# Fitting an antibody to an archaeal DUF59 protein

The binder, an antibody Fv, covers a surface of helices and adjoining loops on an archaeal DUF59 domain-containing protein, where leucines and prolines lie among histidines, cysteines and acidic residues.

Target sequence: MSRKKRDYAARNLARILKERTDPHGYPMNDEGIVRRLTISDEGDVKMWLKPKMAHCPCCLHDMLLLKEEIGSQRGVSSVKFKIVDIPGSEEWDAALS

Starting antibody: VH: QVQLVESGPGLVQPSQSLSITCTVSGFSSTFHIDHWVRQSPGKGLEWLGVIYSKGFAFYNAAFISRLSITKDNSKSQVFFKMNSLQPNDTAVYYCDRAVNPYPLIEYWGQGTLVTVSA VL: DVLMTQSPLSLPVSLGDQASISCRSSQTPPSKNSENLFEWYLQKPGQSPKLLIYKLSNRYYGVPDRFSGSGSGTDFTLKISRVEAEDLGVYYCFQIFLSSVTFGGGTKLEIK

Structure prediction before any mutation:
């Protein structure tokens, strides 16, 4: 089974997350935001995210932008976000789906 | 081809509620972000709130106590309800749409004038 | 709250002039992502506003290349290199700045 898709996806995600901050200036690689990340051999990306503020249109909007940026990368077949550790996480999950 | 049309009551008495329906057509995307904005002669443009595809909404803090934005995707409609109207709520009310994260506001509705009698 | 201040309130021009419209945020965005949530609109008389510039400097479809947007930090500028009659109207800036979502007060571009 080829892992070339996963290898491309992992490299691209590392590059994106290393350089990116949230709207409040916190690094995306900070454990406070990206809580977990998985990539399948088929290039299916799943990210568990905790927004810095639960009632912040800029934070939700920035996650929409991140999802689009990751989804355009070589090796990425799909992107799914799971919002954790805030009130209203299910509503955030729906907005990001 | 794309269209957003606001339908509201025109005239509202003080202290009453305002309901506006935005009917949307011509869009092929299932992703959309819908904003409500009003325009008054003395205050220009004011952002009131936003609703995302699945019904999650954020509100301008000045309006959050009396404003509700909801939607029915099966009818392609967005609903705006604001309580306790006063004469300074007289404005043209717009529903606006984006179908991607950029631009933030891509399409503006025609607007509907709401006058609150003195 | 973050305030967006536009200047001038009124900008009288002759056709063919260069025009420059300023929008200033009362606070510095804490990140480039926040800075990029910035747009310009034109509202012609009797019409709804229409998008001109998004993401600071990107022209929307159909917007002539005589329009250019720029800015960083607290200061944002829309320039029109050669004003034409179709450019007359009121220009608004717009920003999503953390929890504050605000329009500028408008700049009316009009004939001298």
């Amino acid at each position: 089974m080829s892992r070339k898709k996963r290898d491309y996806a992992a490299r691209n995600l590392a590059r994106i997350l290393k350089e990116r901050t949230d709207p409040h200036g916190y690094p995306m690689n900070d454990e406070g935001i990206v809580r977990r990340l998985t990539i399948s051999d088929e290039g299916d990306v799943k990210m568990w995210l905790k927004p810095k503020m639960a009632h912040c249109p800029c934070c939700l909007h920035d996650m929409l932008l991140l999802k689009e940026e990751i989804g355009s990368q070589r090796g990425v077949s799909s992107v799914k976000f799971k919002i954790v550790d805030i009130p209203g996480s299910e509503e955030w999950d729906a907005a990001l789906s | 081809q794309v269209q957003l049309v606001e339908s509201g009551p025109g005239l509202v008495q003080p202290s009453q509620s305002l309901s506006i329906t935005c009917t949307v057509s011509g869009f092929s995307s299932t992703f959309h972000i819908d904003h409500w904005v009003r325009q008054s002669p003395g205050k220009g443009l004011e952002w009131l709130g936003v609703i995302y595809s699945k019904g999650f909404a954020f509100y301008n803090a000045a309006f959050i106590s009396r404003l509700s934005i909801t939607k029915d995707n099966s009818k392609s409609q967005v609903f705006f309800k604001m309580n306790s109207l006063q004469p300074n709520d007289t404005a043209v009310y717009y529903c606006d749409r984006a179908v991607n994260p950029y631009p933030l506001i891509e399409y503006w509705g025609q607007g509907t004038l709401v006058t609150v009698s003195a | 709250d973050v305030l967006m201040t536009q200047s001038p309130l009124s900008l009288p021009v002759s056709l063919g002039d260069q025009a420059s419209i300023s929008c200033r945020s009362s606070q510095t965005p804490p990140s480039k992502n926040s800075e990029n949530l910035f747009e310009w609109y034109l509202q012609k008389p009797g019409q709804s506003p229409k998008l001109l510039i998004y993401k600071l400097s990107n022209r929307y479809y159909g917007v002539p290349d005589r329009f250019s947007g720029s800015g960083s930090g607290t200061d944002f500028t829309l320039k029109i290199s050669r004003v034409e009659a179709e450019d007359l109207g009121v220009y608004y800036c717009f920003q999503i700045f953390l929890s504050s979502v605000t329009f500028g007060g408008g700049t009316k571009l009009e004939i001298k």

Every binding verdict comes from a predicted interface, so structures and outcomes alike are computed rather than measured. Numbering is sequential along each chain, and antibody residues are marked heavy or light. Each round mutates the parent sequence, the best design so far.

## Round 1

Is heavy F58→W with heavy Y59→I something I'd regret ordering?

Prediction: Not really; modelled binding is about unchanged, and the parent stays. In CDR-H2, heavy F58 rests against target H55, C56, P57 and L60. Tryptophan keeps these partners and reaches target W92, suggesting that either aromatic ring suits the patch. Heavy position 59 makes no lasting contact before or after.

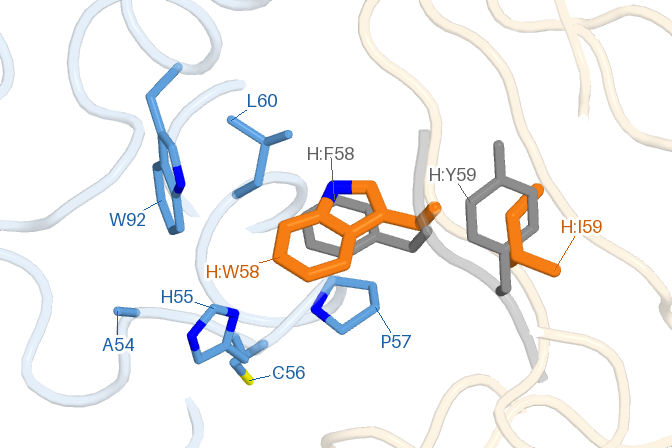
Heavy F58→W and Y59→I, with old side chains gray, new ones orange, and target residues including H55, P57, L60 and W92 blue. These views use one predicted model apiece and draw its polar contacts as dashes; the text follows the consensus of the predictions, so the two can differ.

## Round 2

What does light S31→M do to affinity for the target?

Prediction: It lowers computed affinity and is dropped. The CDR-L1 serine grazes target loop residues T21, D22 and P23. Methionine may be too long for this spot, but the mutant cannot be placed reliably, so crowding is only a guess.

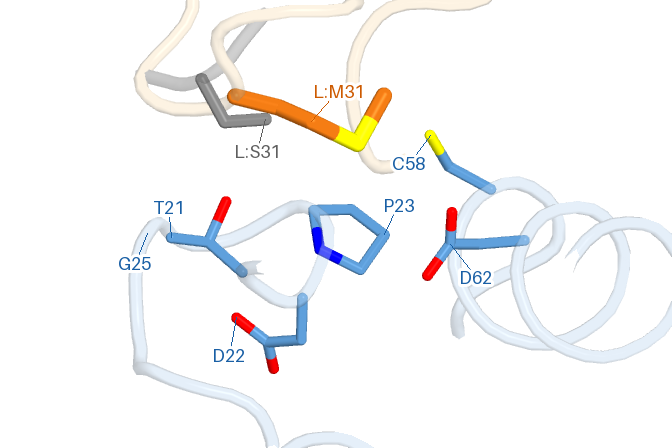
Light S31→M near target T21, D22 and P23.

## Round 3

How would you describe the impact of light V101→A on binding?

Prediction: Negligible, most likely, so valine stays. Shortening this CDR-L3 side chain removes a faint touch on target P57, while light L98 gains a backbone-to-backbone hydrogen bond with target C58. These changes may be minor or may offset each other.

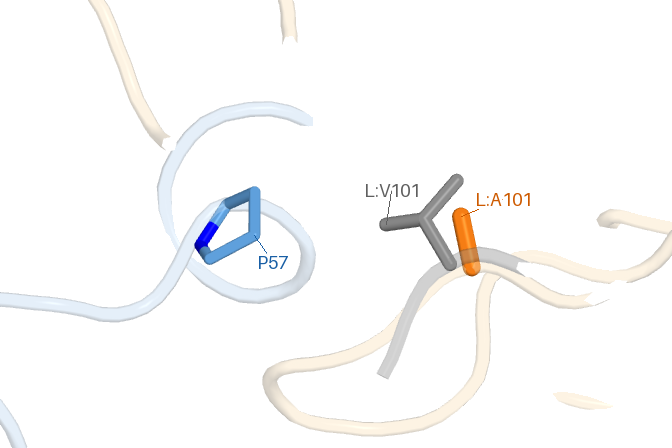
Light V101→A with target P57.

## Round 4

With heavy Y59→L, is binding tightened or loosened?

Prediction: Seemingly neither, and the parent stands. Neither residue steadily contacts the target from this CDR-H2 position, which probably explains the indifference.

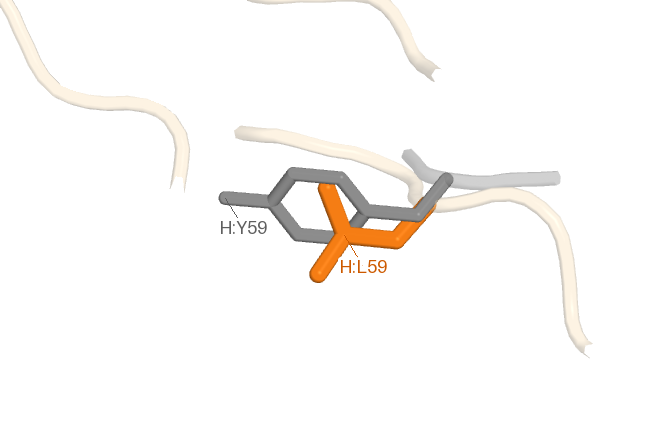
Heavy Y59→L, with no target residue close enough to draw.

## Round 5

Good or bad for binding: heavy F56→L?

Prediction: Good, and the mutation joins the parent sequence. Both CDR-H2 side chains lie against target helix residues L60, E91, W92 and A95, but nearby heavy F58 now also meets target W92. The smaller leucine may preserve the hydrophobic contact while letting its neighbour settle.

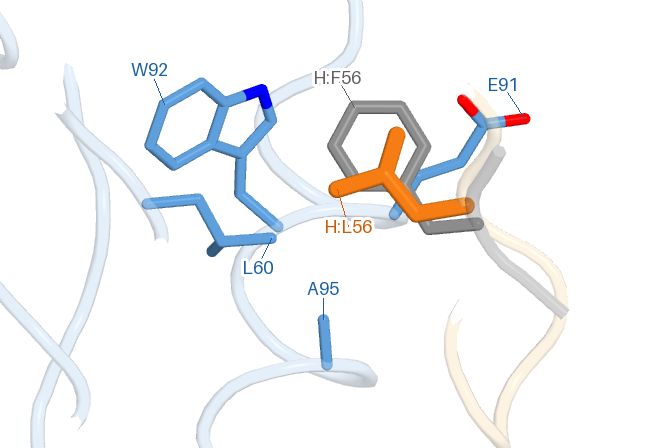
Heavy F56→L with target L60, E91, W92 and A95.

## Round 6

Would I regret ordering light S34→G?

Prediction: Not really; expected binding is much the same, and serine stays. This CDR-L1 residue hydrogen-bonds to the backbone of target P23 in the starting model but only brushes it in the current parent. Glycine loses that touch, apparently at little cost.

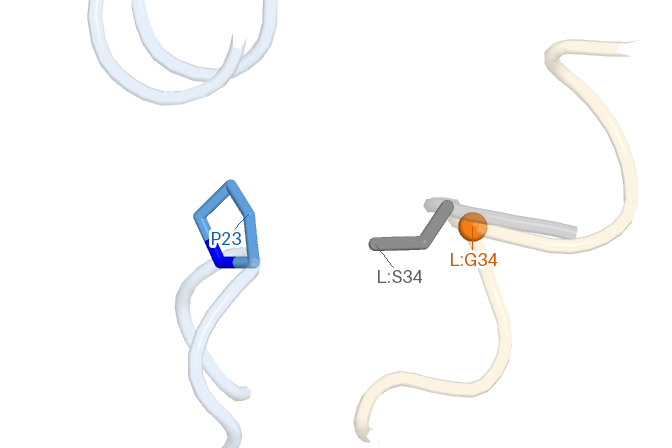
Light S34→G with target P23.

## Round 7

Can you tell me what heavy Y52→G does to affinity?

Prediction: It sharply lowers modelled affinity and is discarded. The CDR-H2 tyrosine covers target L60 and L64, a helical turn apart. Glycine has no side chain and presumably leaves these leucines exposed, although the mutant yields no trustworthy complex.

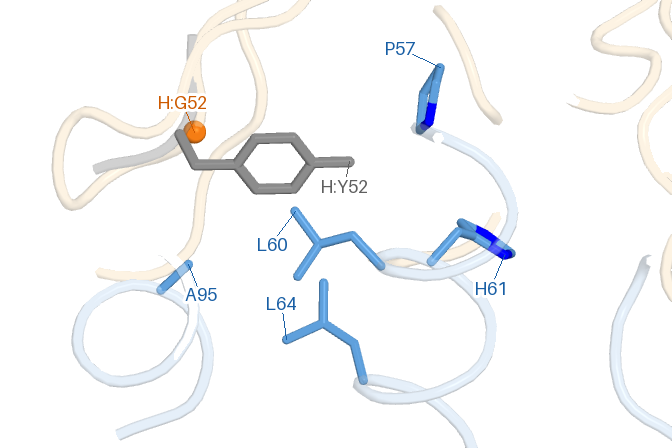
Heavy Y52→G near target L60, H61 and L64.

## Round 8

How would you describe the effect of heavy P101→S?

Prediction: Probably negligible, so proline remains. Both CDR-H3 residues hydrogen-bond to target H61 through the backbone. Serine gives up packing with target L64, but meets target L65 and hydrogen-bonds to target E68, seemingly an even trade.

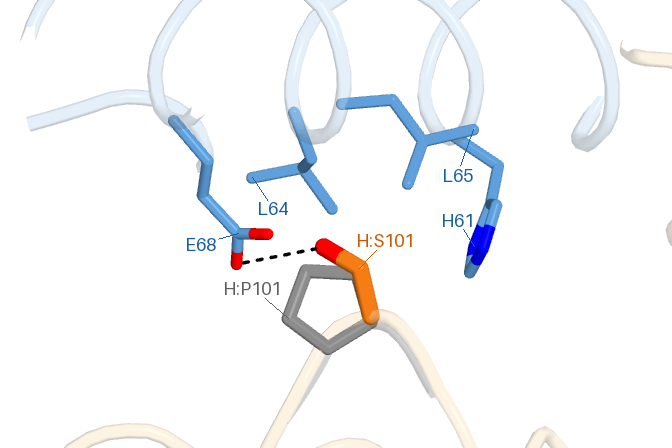
Heavy P101→S with target H61, L64, L65 and E68.

## Round 9

With heavy L56→E and light L98→F, is binding tightened or loosened?

Prediction: Greatly loosened, by the look of it; neither is kept. Heavy L56 contacts target L60, E91, W92 and A95, while light L98 in CDR-L3 contacts target P23, H24 and C58. Glutamate would put charge on a largely nonpolar patch beside target E91, and phenylalanine might crowd the target loop. The mutant's placement is uncertain, and neither mutation can be blamed alone.

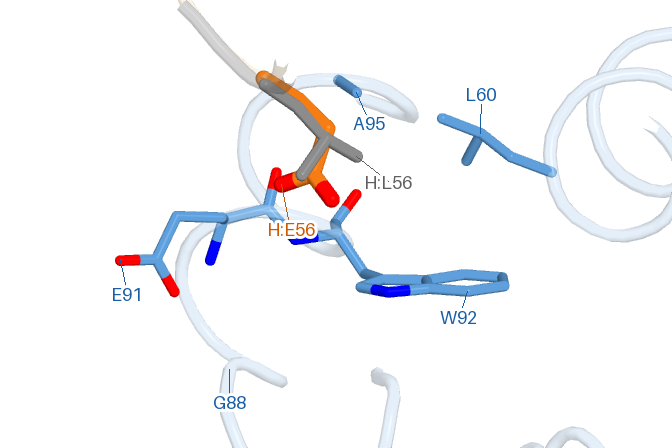
Heavy L56→E near target L60, E91, W92 and A95.

## Round 10

Good or bad for binding: heavy Y52→R?

Prediction: Very bad, so tyrosine stays. No dependable structure emerges to show what replaces its contacts with target L60 and L64. Since tiny glycine and long, charged arginine both fare poorly, these leucines seem to favor a broad, uncharged face.

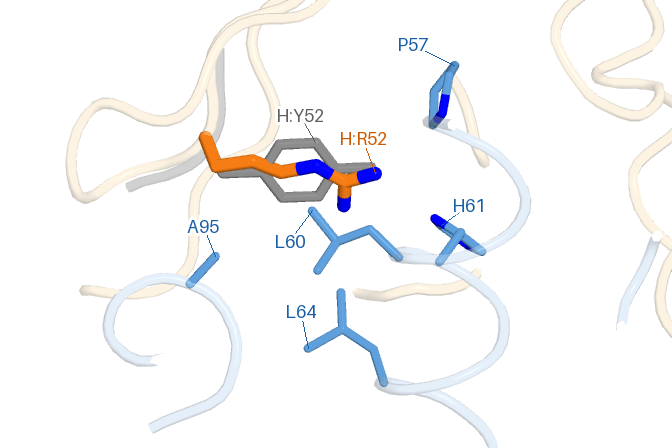
Heavy Y52→R near target L60, H61 and L64.

## Round 11

Is light I96→M an order I'd regret, binding-wise?

Prediction: No, it greatly improves computed binding and enters the parent sequence. In CDR-L3, isoleucine sits against target C58, whereas methionine engages target P57 and H61. Its longer, unbranched chain plausibly reaches these rings more easily. Meanwhile, light P30 gains contact with target P23, and light L98 loses target P23 and H24.

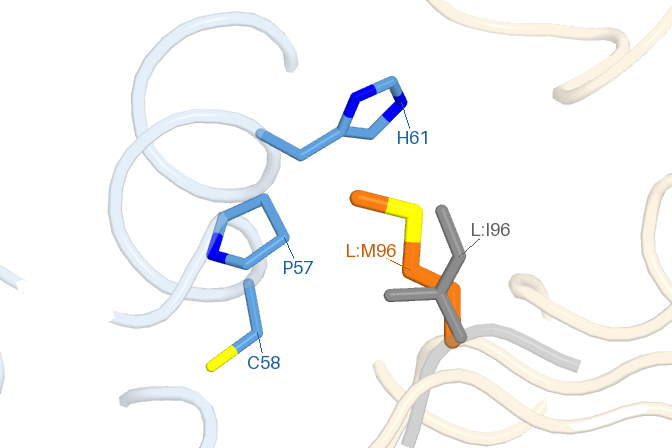
Light I96→M with target P57, C58 and H61.

## Round 12

What do heavy S53→N and heavy L104→V together do to affinity?

Prediction: They raise expected affinity, and both are carried forward. Heavy position 53 in CDR-H2 has no steady target contact either way. In CDR-H3, the shorter valine only skims target H61, where leucine packs. Light L37 now meets that histidine, and light S99 hydrogen-bonds to target H24. Valine may make room for the light chain, but the credit belongs to the pair.

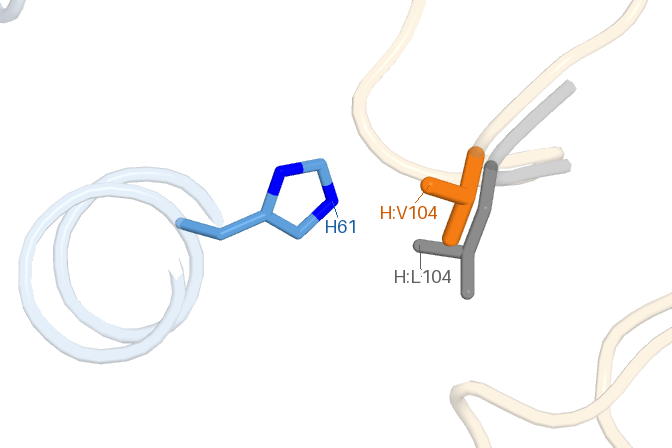
Heavy L104→V with target H61.

## Round 13

How would you describe the impact of light M96→I?

Prediction: Strongly negative, most likely, so methionine stays. Isoleucine exchanges packing against target P57 and H61 for a glancing touch on target C58. Heavy L56 also loses target L60, light P30 loses target P23, and light S99 loses its hydrogen bond to target H24. Reach at this position appears to help seat both chains.

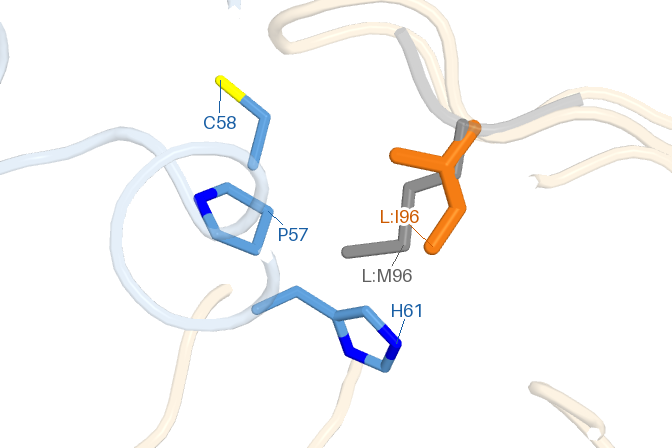
Light M96→I with target P57, C58 and H61.

## Round 14

Does light M96→F tighten or loosen binding?

Prediction: Seemingly neither, and the parent stands. Phenylalanine retains the contacts with target P57 and H61, although the hydrogen bond from light S99 to target H24 disappears. Nonpolar reach seems to matter more than methionine's sulfur or that bond.

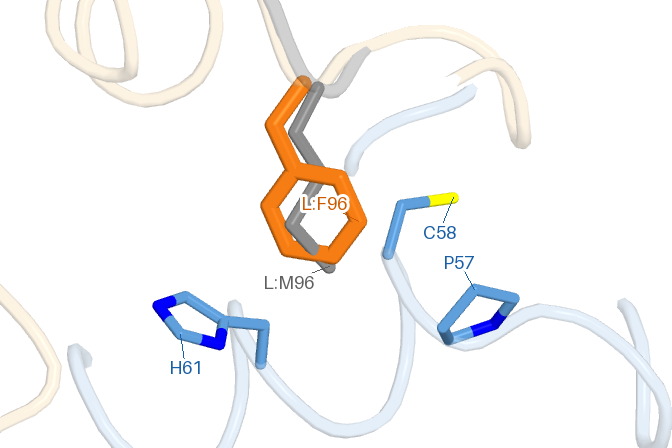
Light M96→F with target P57, C58 and H61.

## Round 15

Good or bad for binding: heavy F58→S?

Prediction: Very bad, and it is dropped. The ring spans target H55, C56, P57, L60 and W92. Serine packs only against target P57 and hydrogen-bonds to the backbone of target H55. Heavy W47 gains target P57 and heavy V104 gains target H61, but heavy Y52 loses a hydrogen bond to that histidine. The new contacts apparently cannot replace the broad cover that phenylalanine or tryptophan provides.

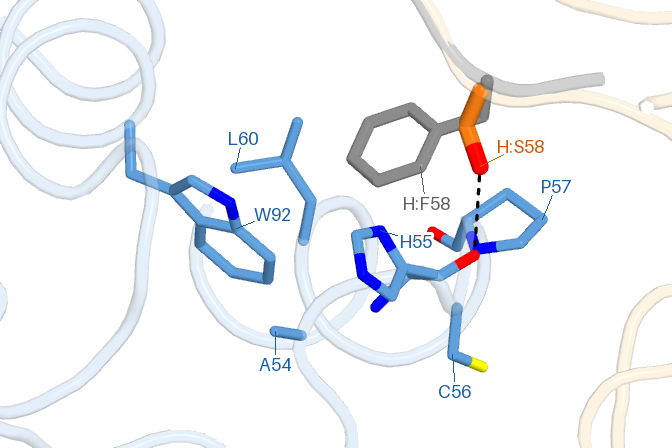
Heavy F58→S near target H55, C56, P57, L60 and W92.

## Round 16

Would I regret ordering heavy I33→M?

Prediction: Probably; modelled binding gets far worse, and isoleucine stays. This CDR-H1 residue lightly touches target H61 and L64. Methionine packs against target H61, and the backbone of light P30 gains a hydrogen bond to target T21. These contacts do not explain the decline.

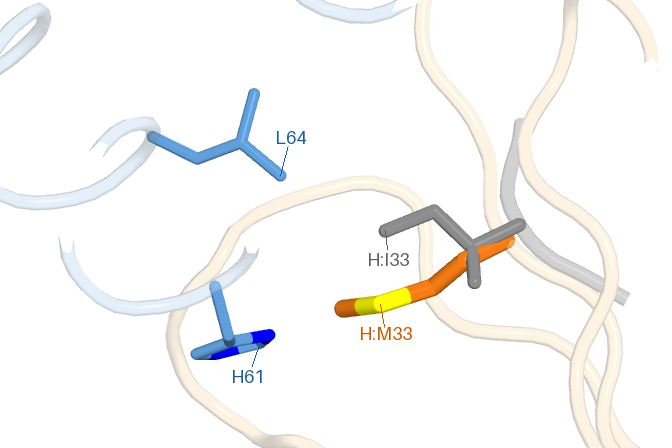
Heavy I33→M with target H61 and L64.

## What the target wants

The best design carries heavy S53→N, F56→L and L104→V with light I96→M. It is predicted to bind far better than the start, through a confidently modelled interface.

Final antibody: VH: QVQLVESGPGLVQPSQSLSITCTVSGFSSTFHIDHWVRQSPGKGLEWLGVIYNKGLAFYNAAFISRLSITKDNSKSQVFFKMNSLQPNDTAVYYCDRAVNPYPVIEYWGQGTLVTVSA VL: DVLMTQSPLSLPVSLGDQASISCRSSQTPPSKNSENLFEWYLQKPGQSPKLLIYKLSNRYYGVPDRFSGSGSGTDFTLKISRVEAEDLGVYYCFQMFLSSVTFGGGTKLEIK

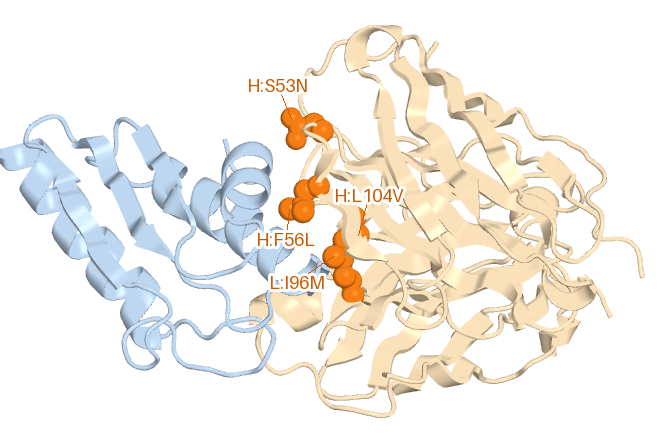
The whole final complex, with the target pale blue, the binder pale orange and side chains that differ from the start as orange spheres.

The predictions favor broad, mostly nonpolar cover of target P57, L60, H61, L64 and W92. On the heavy chain, that means tyrosine at 52, leucine over phenylalanine at 56, and an aromatic ring at 58, with asparagine 53 and valine 104 favored as a pair. Light position 96 does best with methionine or phenylalanine, which reach target P57 and H61. Heavy positions 59 and 101 and light positions 34 and 101 tolerate the substitutions tried.

The predictions disfavor glycine or arginine at heavy 52, serine at heavy 58, isoleucine at light 96, methionine at heavy 33 or light 31, and glutamate at heavy 56 combined with phenylalanine at light 98.